Researcher: The target is a MepB family protein from Glutamicibacter, possibly one domain of it: MQYAGLRRYLAQRGLPAESIETLELEEQGSDYGAALLRVGQQRWRVRIGRVTATKPGAFVAVWQRGADGQTRPFHDGPELEDLLVFVNEGPHSGVFHFTAQQQVELGIVRSHAQAGKRGFRLYPPWCHELNAQAKRTQRRQAPCFTEL

The starting minibinder is: MTREEEYKESRKLLKEAIKDMEKETDVPEKDVKTFEELFEEGFEESKKNNLSYEEAKEKVAQKGLKFAEEKGYLDEIFEVLLEIFD

The two are predicted to dock like this:
Amino acid sequence: MQYAGLRRYLAQRGLPAESIETLELEEQGSDYGAALLRVGQQRWRVRIGRVTATKPGAFVAVWQRGADGQTRPFHDGPELEDLLVFVNEGPHSGVFHFTAQQQVELGIVRSHAQAGKRGFRLYPPWCHELNAQAKRTQRRQAPCFTEL
Amino acid sequence: MTREEEYKESRKLLKEAIKDMEKETDVPEKDVKTFEELFEEGFEESKKNNLSYEEAKEKVAQKGLKFAEEKGYLDEIFEVLLEIFD
């Protein structure tokens, strides 16, 4: 499971599976498959979204520890990795690939203008009958989504 | 919406989030009940101290985060906080 969606995504982008190097396993809970990877010349932070029967979409935890040991959102900046969140729900599979800029625009990371998040919900295009707020979130996330 | 209405809505969302935690996580029922008690205590203290709703959110969140850190439920509590306050 850990690399199946990633290999499919790389294939769609014309990249070989050998491009993947695991740099670090991250602290977030094991259900999120947290890792930092090198893929070619890029660094990607990878997660698996958590799906449950009681809510539409998926939840993902994305946080780091500061020097004081406290949890914090990731911060914008030139070294921010792209964030990839894989989501599987029944017959549906996909990945959200957020560039550093998209993480800023979507409020995922801390910036001058916003505090950032330690976790958030993802709404793949196969989610229907969403309330107004979730529909807006789905629309804003759609450019980052690739069906697998 | 008045401050009183905001507190009432957040307490309603808390009940929903606690039910979700019970159904969707491996957090033991006693610890789920402790989270509920901590959050409700935080709302009551904030209301007693006449805090704004934004100030209350931070105070309530910190009570839950402290317990979650001690017990190892950080990811679970971040999902709950999102449900209550997002």
């Amino acid at each position: 499971m850990q690399y199946a969606g990633l290999r499919r995504y790389l294939a769609q982008r014309g990249l070989p599976a050998e491009s993947i190097e695991t740099l670090e396993l991250e602290e977030q809970g094991s259900d999120y498959g947290a890792a930092l990877l090198r893929v070619g010349q890029q660094r990607w932070r990878v997660r698996i979204g958590r799906v449950t029967a009681t809510k539409p979409g998926a939840f993902v935890a994305v946080w780091q520890r500061g020097a004081d040991g406290q949890t914090r959102p990731f911060h914008d900046g030139p070294e921010l990795e792209d964030l990839l969140v894989f989501v599987n729900e029944g017959p549906h599979s996909g990945v959200f690939h957020f560039t550093a800029q998209q993480q800023v625009e979507l409020g995922i990371v801390r910036s001058h203008a916003q505090a950032g998040k330690r976790g958030f919900r993802l709404y793949p295009p196969w989610c229907h009958e969403l309330n107004a707020q979730a529909k807006r979130t789905q629309r804003r996330q759609a450019p980052c989504f690739t069906e697998l | 919406m008045t401050r009183e209405e905001e507190y009432k809505e957040s307490r309603k969302l808390l009940k929903e989030a606690i039910k979700d935690m019970e159904k969707e996580t491996d957090v033991p029922e006693k610890d789920v009940k402790t989270f509920e008690e901590l959050f409700e205590e935080g709302f009551e203290e904030s209301k007693k101290n006449n805090l704004s709703y934004e100030e209350a959110k931070e105070k309530v969140a910190q009570k839950g985060l402290k317990f979650a850190e001690e017990k190892g439920y950080l990811d679970e509590i971040f999902e709950v906080l999102l449900e209550i306050f997002d």

Modeller: All structures and binding effects here come from computation, not measurement.

Researcher: What does Asp86Thr do at the binder's C-terminus?

Modeller: It is expected to reduce affinity greatly. Asp86 only grazes the target's Gln133, and the mutant cannot be placed reliably on the target, so the contacts don't explain the loss. The starting design remains the current lead.

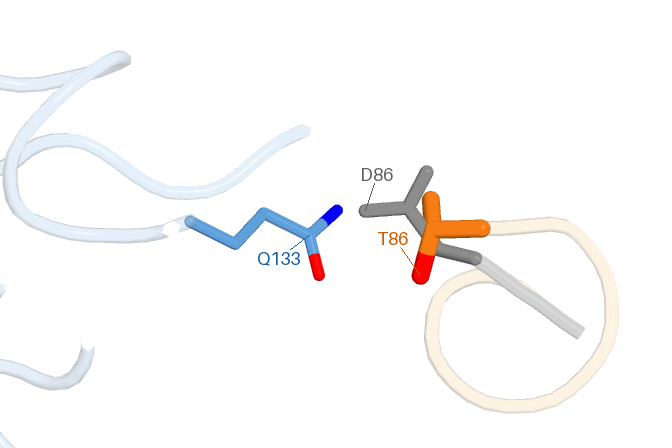
Asp86Thr near target Gln133, with the old side chain gray, the new one orange and target residues blue. The close-ups each come from a single predicted structure, whose polar contacts are dashed; the discussion ignores those that don't recur across predictions.

Researcher: And Glu24Asp, in helix 1?

Modeller: This mutant is expected to be a much stronger binder and becomes the current lead. Like glutamate, Asp24 rests against the target's Thr52 and Thr54 and hydrogen-bonds to Thr54. It adds hydrogen bonds to the backbone of Ala53 and Thr54, a salt bridge to Lys55, and a bond from its own backbone to Arg50. The shorter side chain probably seats the carboxylate better against this target loop.

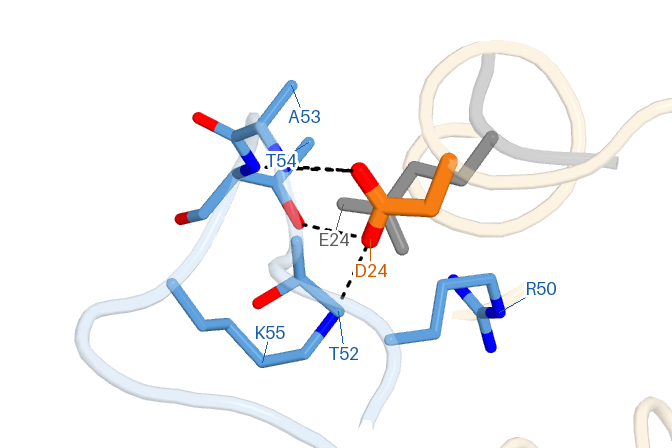
Glu24Asp beside target Arg50, Thr52, Ala53, Thr54 and Lys55.

Researcher: What about Asp24Glu with Asp86Gln?

Modeller: The pair is predicted to be very damaging. Glu24 gives up the bonds to the target loop's backbone and the bridge to Lys55, while Gln86 finds no lasting partner. Undoing the previous gain is the likely cause, though this mutant doesn't separate the mutations.

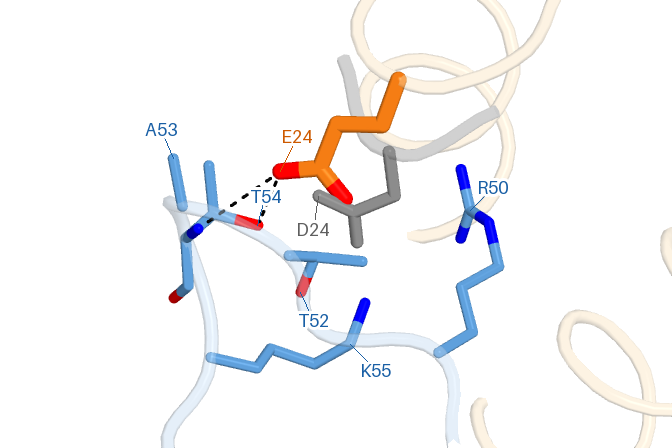
Asp24Glu with target Arg50 and Thr52 through Lys55.

Researcher: How do Leu65Glu in helix 3 and Glu83Asp in helix 4 fare?

Modeller: Together they are expected to enhance affinity, and both join the current lead. Leu65 has no stable contact, whereas Glu65 hydrogen-bonds to the target's Thr71. Asp83 keeps the salt bridge to target Lys55 and adds one to Arg121. Either new polar contact could account for the gain.

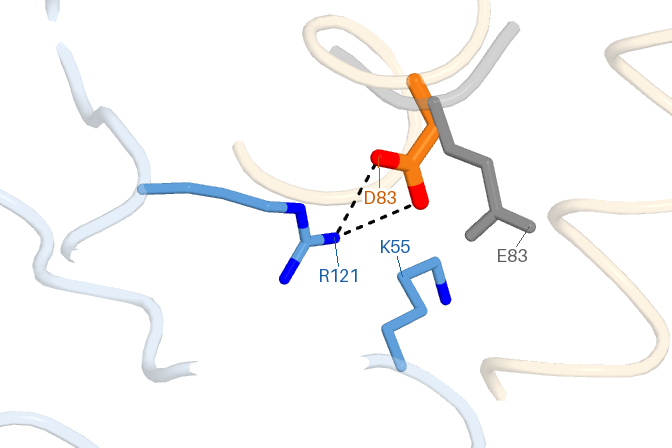
Glu83Asp with target Lys55 and Arg121.

Researcher: What does Asp86Gln do alone?

Modeller: It is predicted to be tolerated, with no real change, so the current lead keeps Asp86. The faint contact with target Gln133 disappears, and binder Glu65 gains a salt bridge to target Arg118. This points to Glu24 as the problem in the earlier pairing.

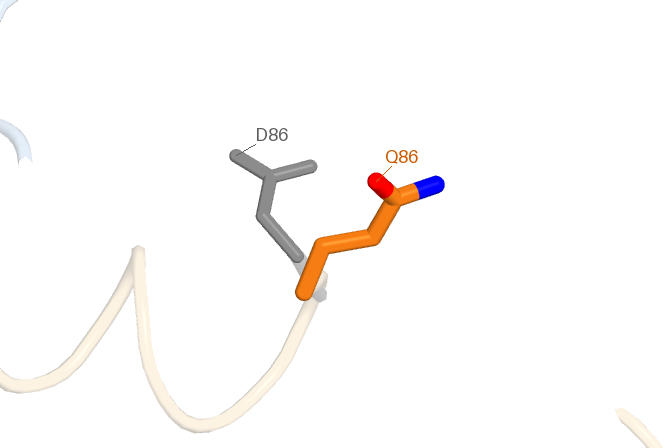
Asp86Gln, with no target residue close enough to show.

Researcher: Suppose Asp24Glu comes with Leu82Gln, in helix 4?

Modeller: That is expected to hurt badly. Glu24 again loses the bonds to the target's backbone and the Lys55 bridge. Gln82 stays against target Phe59 and Phe120 and reaches Arg121, but a polar amide may suit those rings less than leucine does. Its share of the loss is unclear.

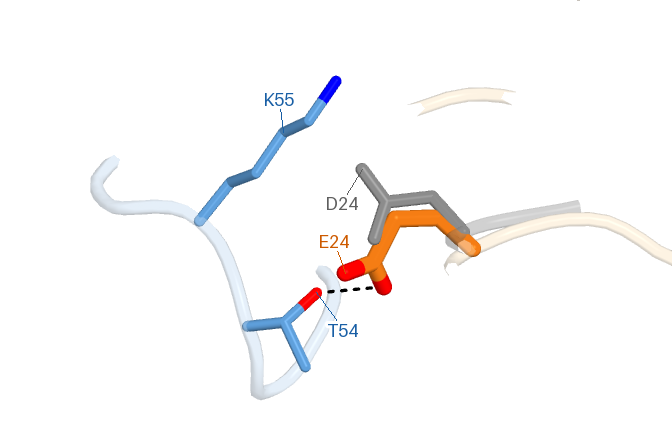
Asp24Glu near target Thr54 and Lys55, with the old binder laid onto the new pose.

Researcher: And Asp20Lys in helix 1 with Phe78Met in helix 4?

Modeller: A far weaker binder is expected. Lys20 puts a positive charge beside target Lys55 in place of a salt bridge, and binder Asp24 loses much of its hold on that loop. Met78 retains target Trp63 and Arg118 but trades Thr71 for Phe59. The charge reversal, the missing ring or both may be responsible.

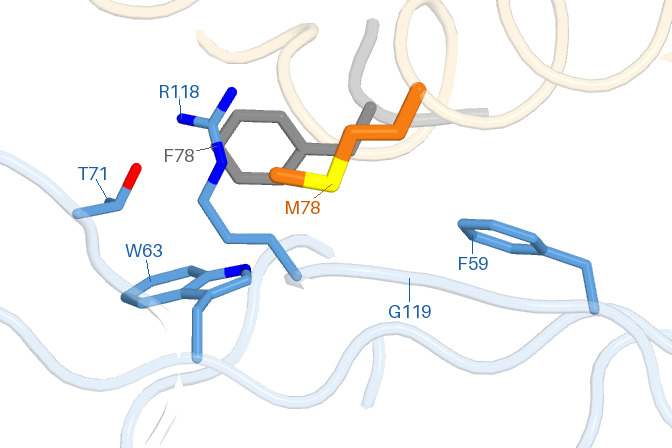
Phe78Met among target Phe59, Trp63, Thr71 and Arg118.

Researcher: What happens with Glu58Met, in helix 3?

Modeller: It is expected to reduce affinity. Glu58 lightly brushes target Arg118, while methionine makes no lasting contact. Binder Glu65 also leaves its hydrogen bond with target Thr71 and pairs with Arg118. An acid at 58 may help satisfy that arginine.

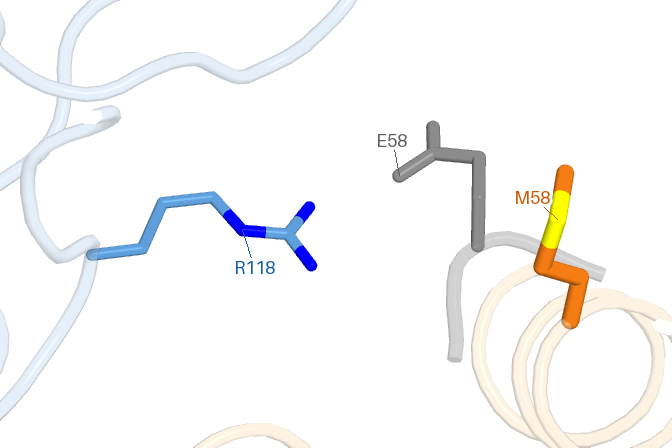
Glu58Met near target Arg118.

Researcher: How about Asp86Trp?

Modeller: Tryptophan is predicted to be damaging. It exchanges a glancing contact with target Gln133 for one with Arg118, and binder Glu65 again switches from target Thr71 to Arg118. The large ring seems to find little surface to cover.

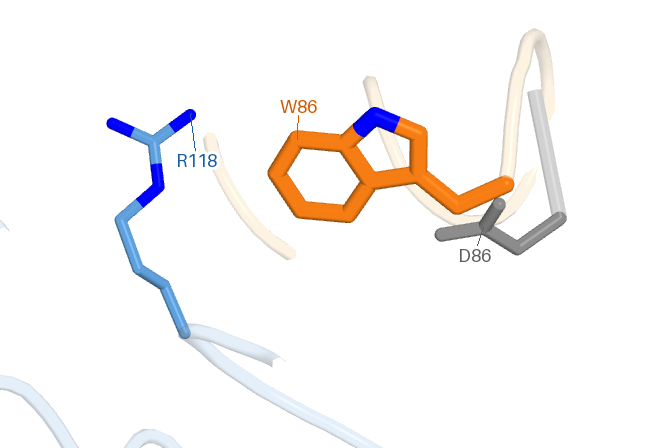
Asp86Trp near target Arg118.

Researcher: What do Glu79Met and Leu82Ala do in helix 4?

Modeller: They are predicted to be advantageous, and both enter the current lead. Glu79 forms salt bridges with target Arg50 and Arg121; Met79 instead lies against those arginines, keeps Phe59 and adds Thr52. Ala82 still meets target Phe59 and Phe120. Binder Glu76 takes over the Arg50 bridge, although Asp24 loses its bridge to target Lys55. Nonpolar packing may suit the patch around Phe59, but neither mutation can be credited alone.

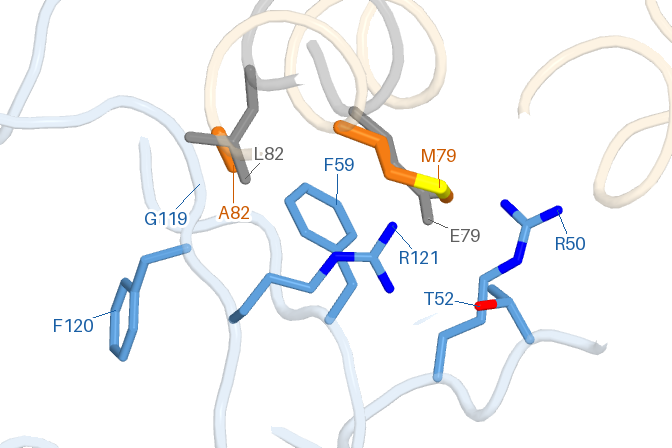
Glu79Met and Leu82Ala with target Arg50, Thr52, Phe59, Phe120 and Arg121.

Researcher: And Glu58Gln with Glu76Ala?

Modeller: Those are expected to reduce affinity sharply. In the current lead, Glu58 pairs with target Arg118 and Glu76 with target Arg50. Neither neutral replacement holds a contact, which suggests that matching these arginines with acids matters.

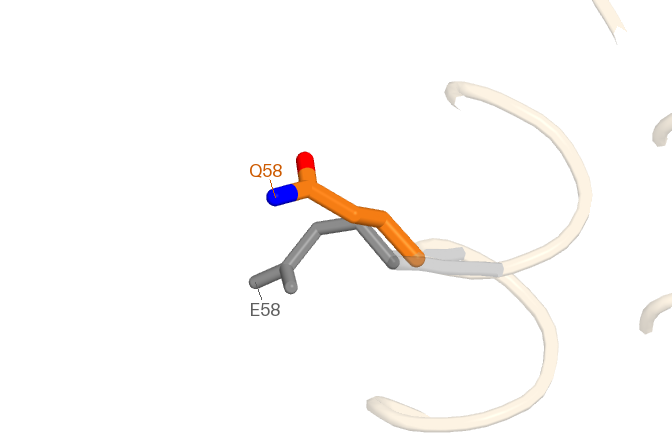
Glu58Gln, with the old binder laid onto the new pose and no target residue close enough to show.

Researcher: What about Glu58Asp, Met79Trp, Asp83Gln and Asp86Trp together?

Modeller: This mutant is expected to be a much weaker binder. Asp58 keeps the bridge to target Arg118 and adds Arg110, and Trp86 lies along target Lys117 to Gly119. However, Trp79 loses contact with target Arg50 and Arg121, and Gln83 cannot form the bridges to Lys55 and Arg121. These helix 4 losses plausibly outweigh the additions.

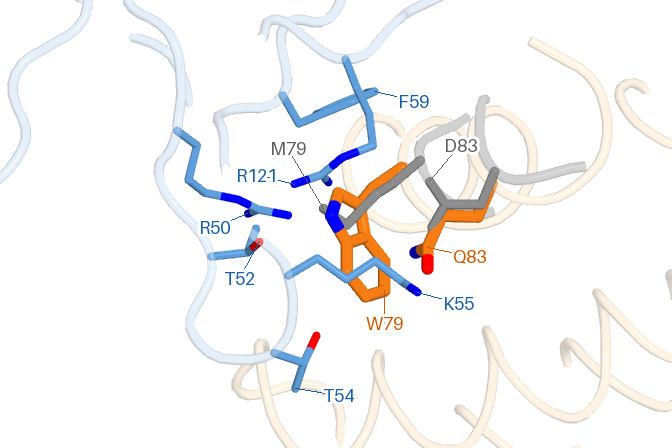
Met79Trp and Asp83Gln with target Arg50, Thr52, Lys55, Phe59 and Arg121.

Researcher: How does Lys23Glu, in helix 1, fare with Asp83Glu?

Modeller: The combination is expected to hurt. Either side chain at 23 touches target Thr54. Glu83 stays against target Lys55 but loses the bridges to it and Arg121, and binder Met79 and Ala82 lose some packing. Since the charge at 83 is unchanged, length may be what counts.

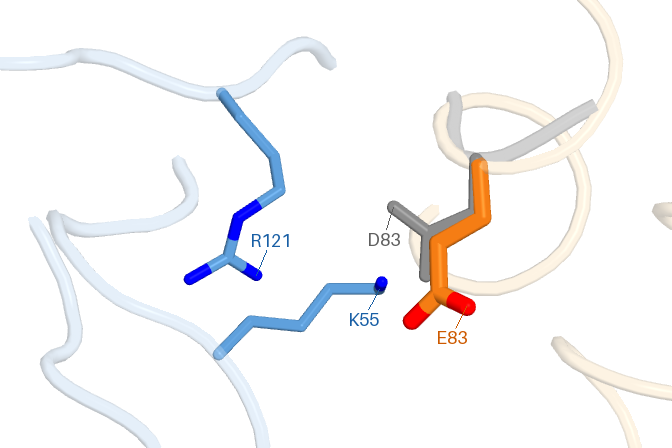
Asp83Glu beside target Lys55 and Arg121.

Researcher: And Thr25Gly in a loop, Lys57Trp in helix 3, and Asp75Phe and Phe78Gln in helix 4?

Modeller: The set is predicted to be highly damaging. Gly25 and Trp57 lose only marginal contacts. Phe75 gains packing against target Arg50 and Phe59 but lacks aspartate's hydrogen bond to Trp63. Gln78 hydrogen-bonds to target Trp63 and Thr71, replacing the ring's packing against them and Arg118. Binder Asp20 and Lys23 also release the target loop, so no single cause stands out.

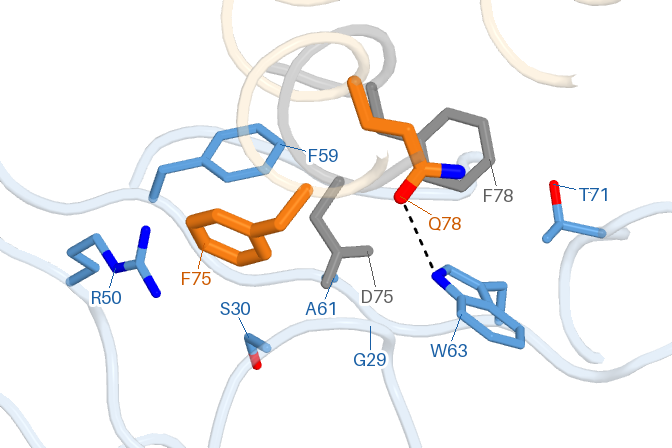
Asp75Phe and Phe78Gln with target Arg50, Phe59, Ala61, Trp63 and Thr71.

Researcher: What does Glu65Leu do?

Modeller: It is predicted to be tolerated, leaving affinity about level, and the current lead keeps Glu65. Leucine loses the hydrogen bonds to target Thr71 and only skims it and Arg118. Meanwhile, binder Asp86 gains a salt bridge to target Lys117 and a backbone hydrogen bond to Gln133, which may compensate.

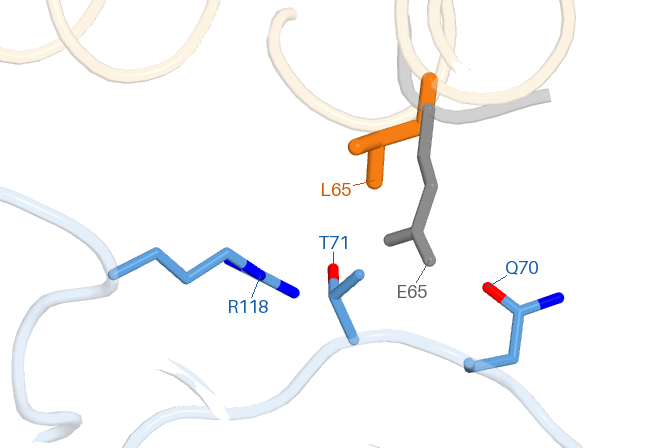
Glu65Leu near target Gln70, Thr71 and Arg118.

Researcher: What about Glu37Lys in helix 2, with Lys59Val, Ala61Leu and Glu69Asp in helix 3?

Modeller: They are expected to help, and all pass into the current lead. Binder positions 37 and 59 have no stable target contact before or after. Leu61 settles against target Arg118, which alanine hardly reaches, and Asp69 preserves the bridge to target Arg65. Binder Asp86 also engages target Lys117 and Gln133. Leucine's extra packing is a plausible contributor, but it isn't isolated.

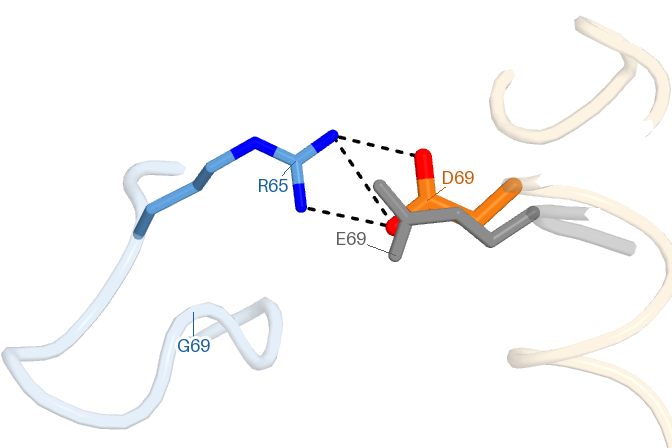
Glu69Asp with target Arg65 and Gly69.

Researcher: And Glu65Leu on this background?

Modeller: Here it is expected to reduce affinity greatly. Leucine again forfeits the hydrogen bonds to target Thr71. Binder Asp69 now sits near the like-charged target Glu27, and binder Asp20 and Met79 lose some packing. The Asp86 contacts already exist, so perhaps they can no longer offset the loss. Tolerance on one background need not carry over to another.

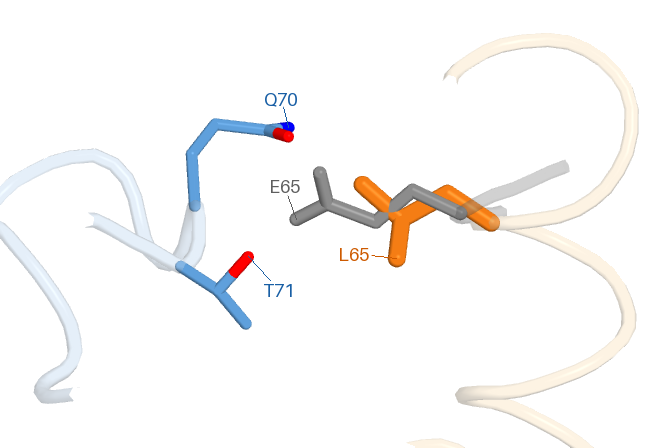
Glu65Leu near target Gln70 and Thr71.

Researcher: How do Asp20Asn, Asp24Glu, Asp69Glu and Asp83Phe fare?

Modeller: The mutant is expected to be a far weaker binder. Asn20 hydrogen-bonds to target Thr54 but loses the Lys55 bridge, and Phe83 loses the bridges to target Lys55 and Arg121. Glu69 still pairs with target Arg65, and this time Glu24 keeps the bonds to the loop's backbone. Stripping the acids from around Lys55 is a likely cause.

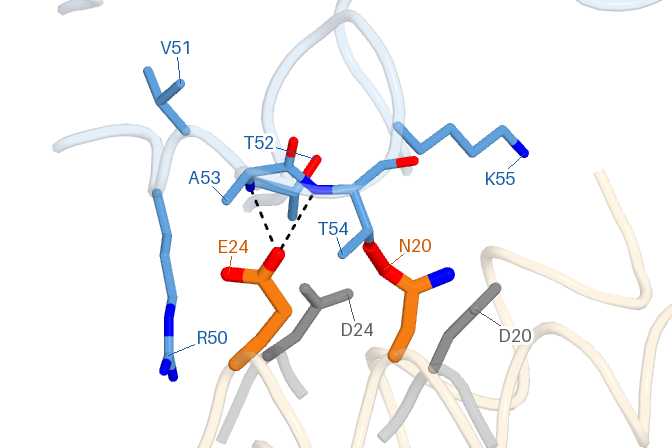
Asp24Glu and Asp20Asn beside target Arg50 through Lys55.

Researcher: Which design is best overall?

Modeller: The current lead, which is expected to be a much stronger binder than the start. It carries Glu24Asp, Glu37Lys, Lys59Val, Ala61Leu, Leu65Glu, Glu69Asp, Glu79Met, Leu82Ala and Glu83Asp.

Its sequence is: MTREEEYKESRKLLKEAIKDMEKDTDVPEKDVKTFEKLFEEGFEESKKNNLSYEEAKEVVLQKGEKFADEKGYLDEIFMVLADIFD

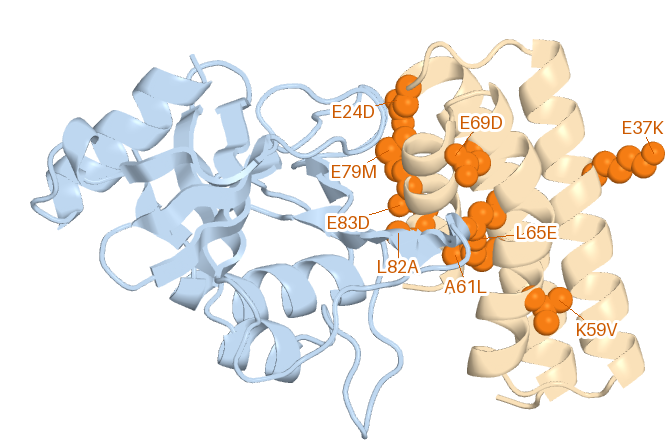
The final complex, with the target pale blue, the binder pale orange and side chains that differ from the start as orange spheres.

Researcher: What does this target want from a binder?

Modeller: The predictions favor well-placed acids around a compact nonpolar patch. The clearest preference is aspartate at binder position 24, against the target's Thr52 to Thr54 loop. Binder Asp20 and Asp83 meet target Lys55, with Asp83 also reaching Arg121, while acids at binder positions 58, 69 and 76 pair with target Arg118, Arg65 and Arg50, respectively. Binder Glu65 hydrogen-bonds to target Thr71, and binder Asp75 to target Trp63.

For packing, they favor binder Phe78 against target Trp63, Met79 against target Phe59, and Leu61 against target Arg118, though that evidence comes from combined mutations. They disfavor methionine at 58 and threonine or tryptophan at 86. Mutants that lengthen the acids at 24 or 83, remove the acids facing Lys55, replace Phe78, or put bulky rings at 75 or 79 are also predicted to bind more weakly.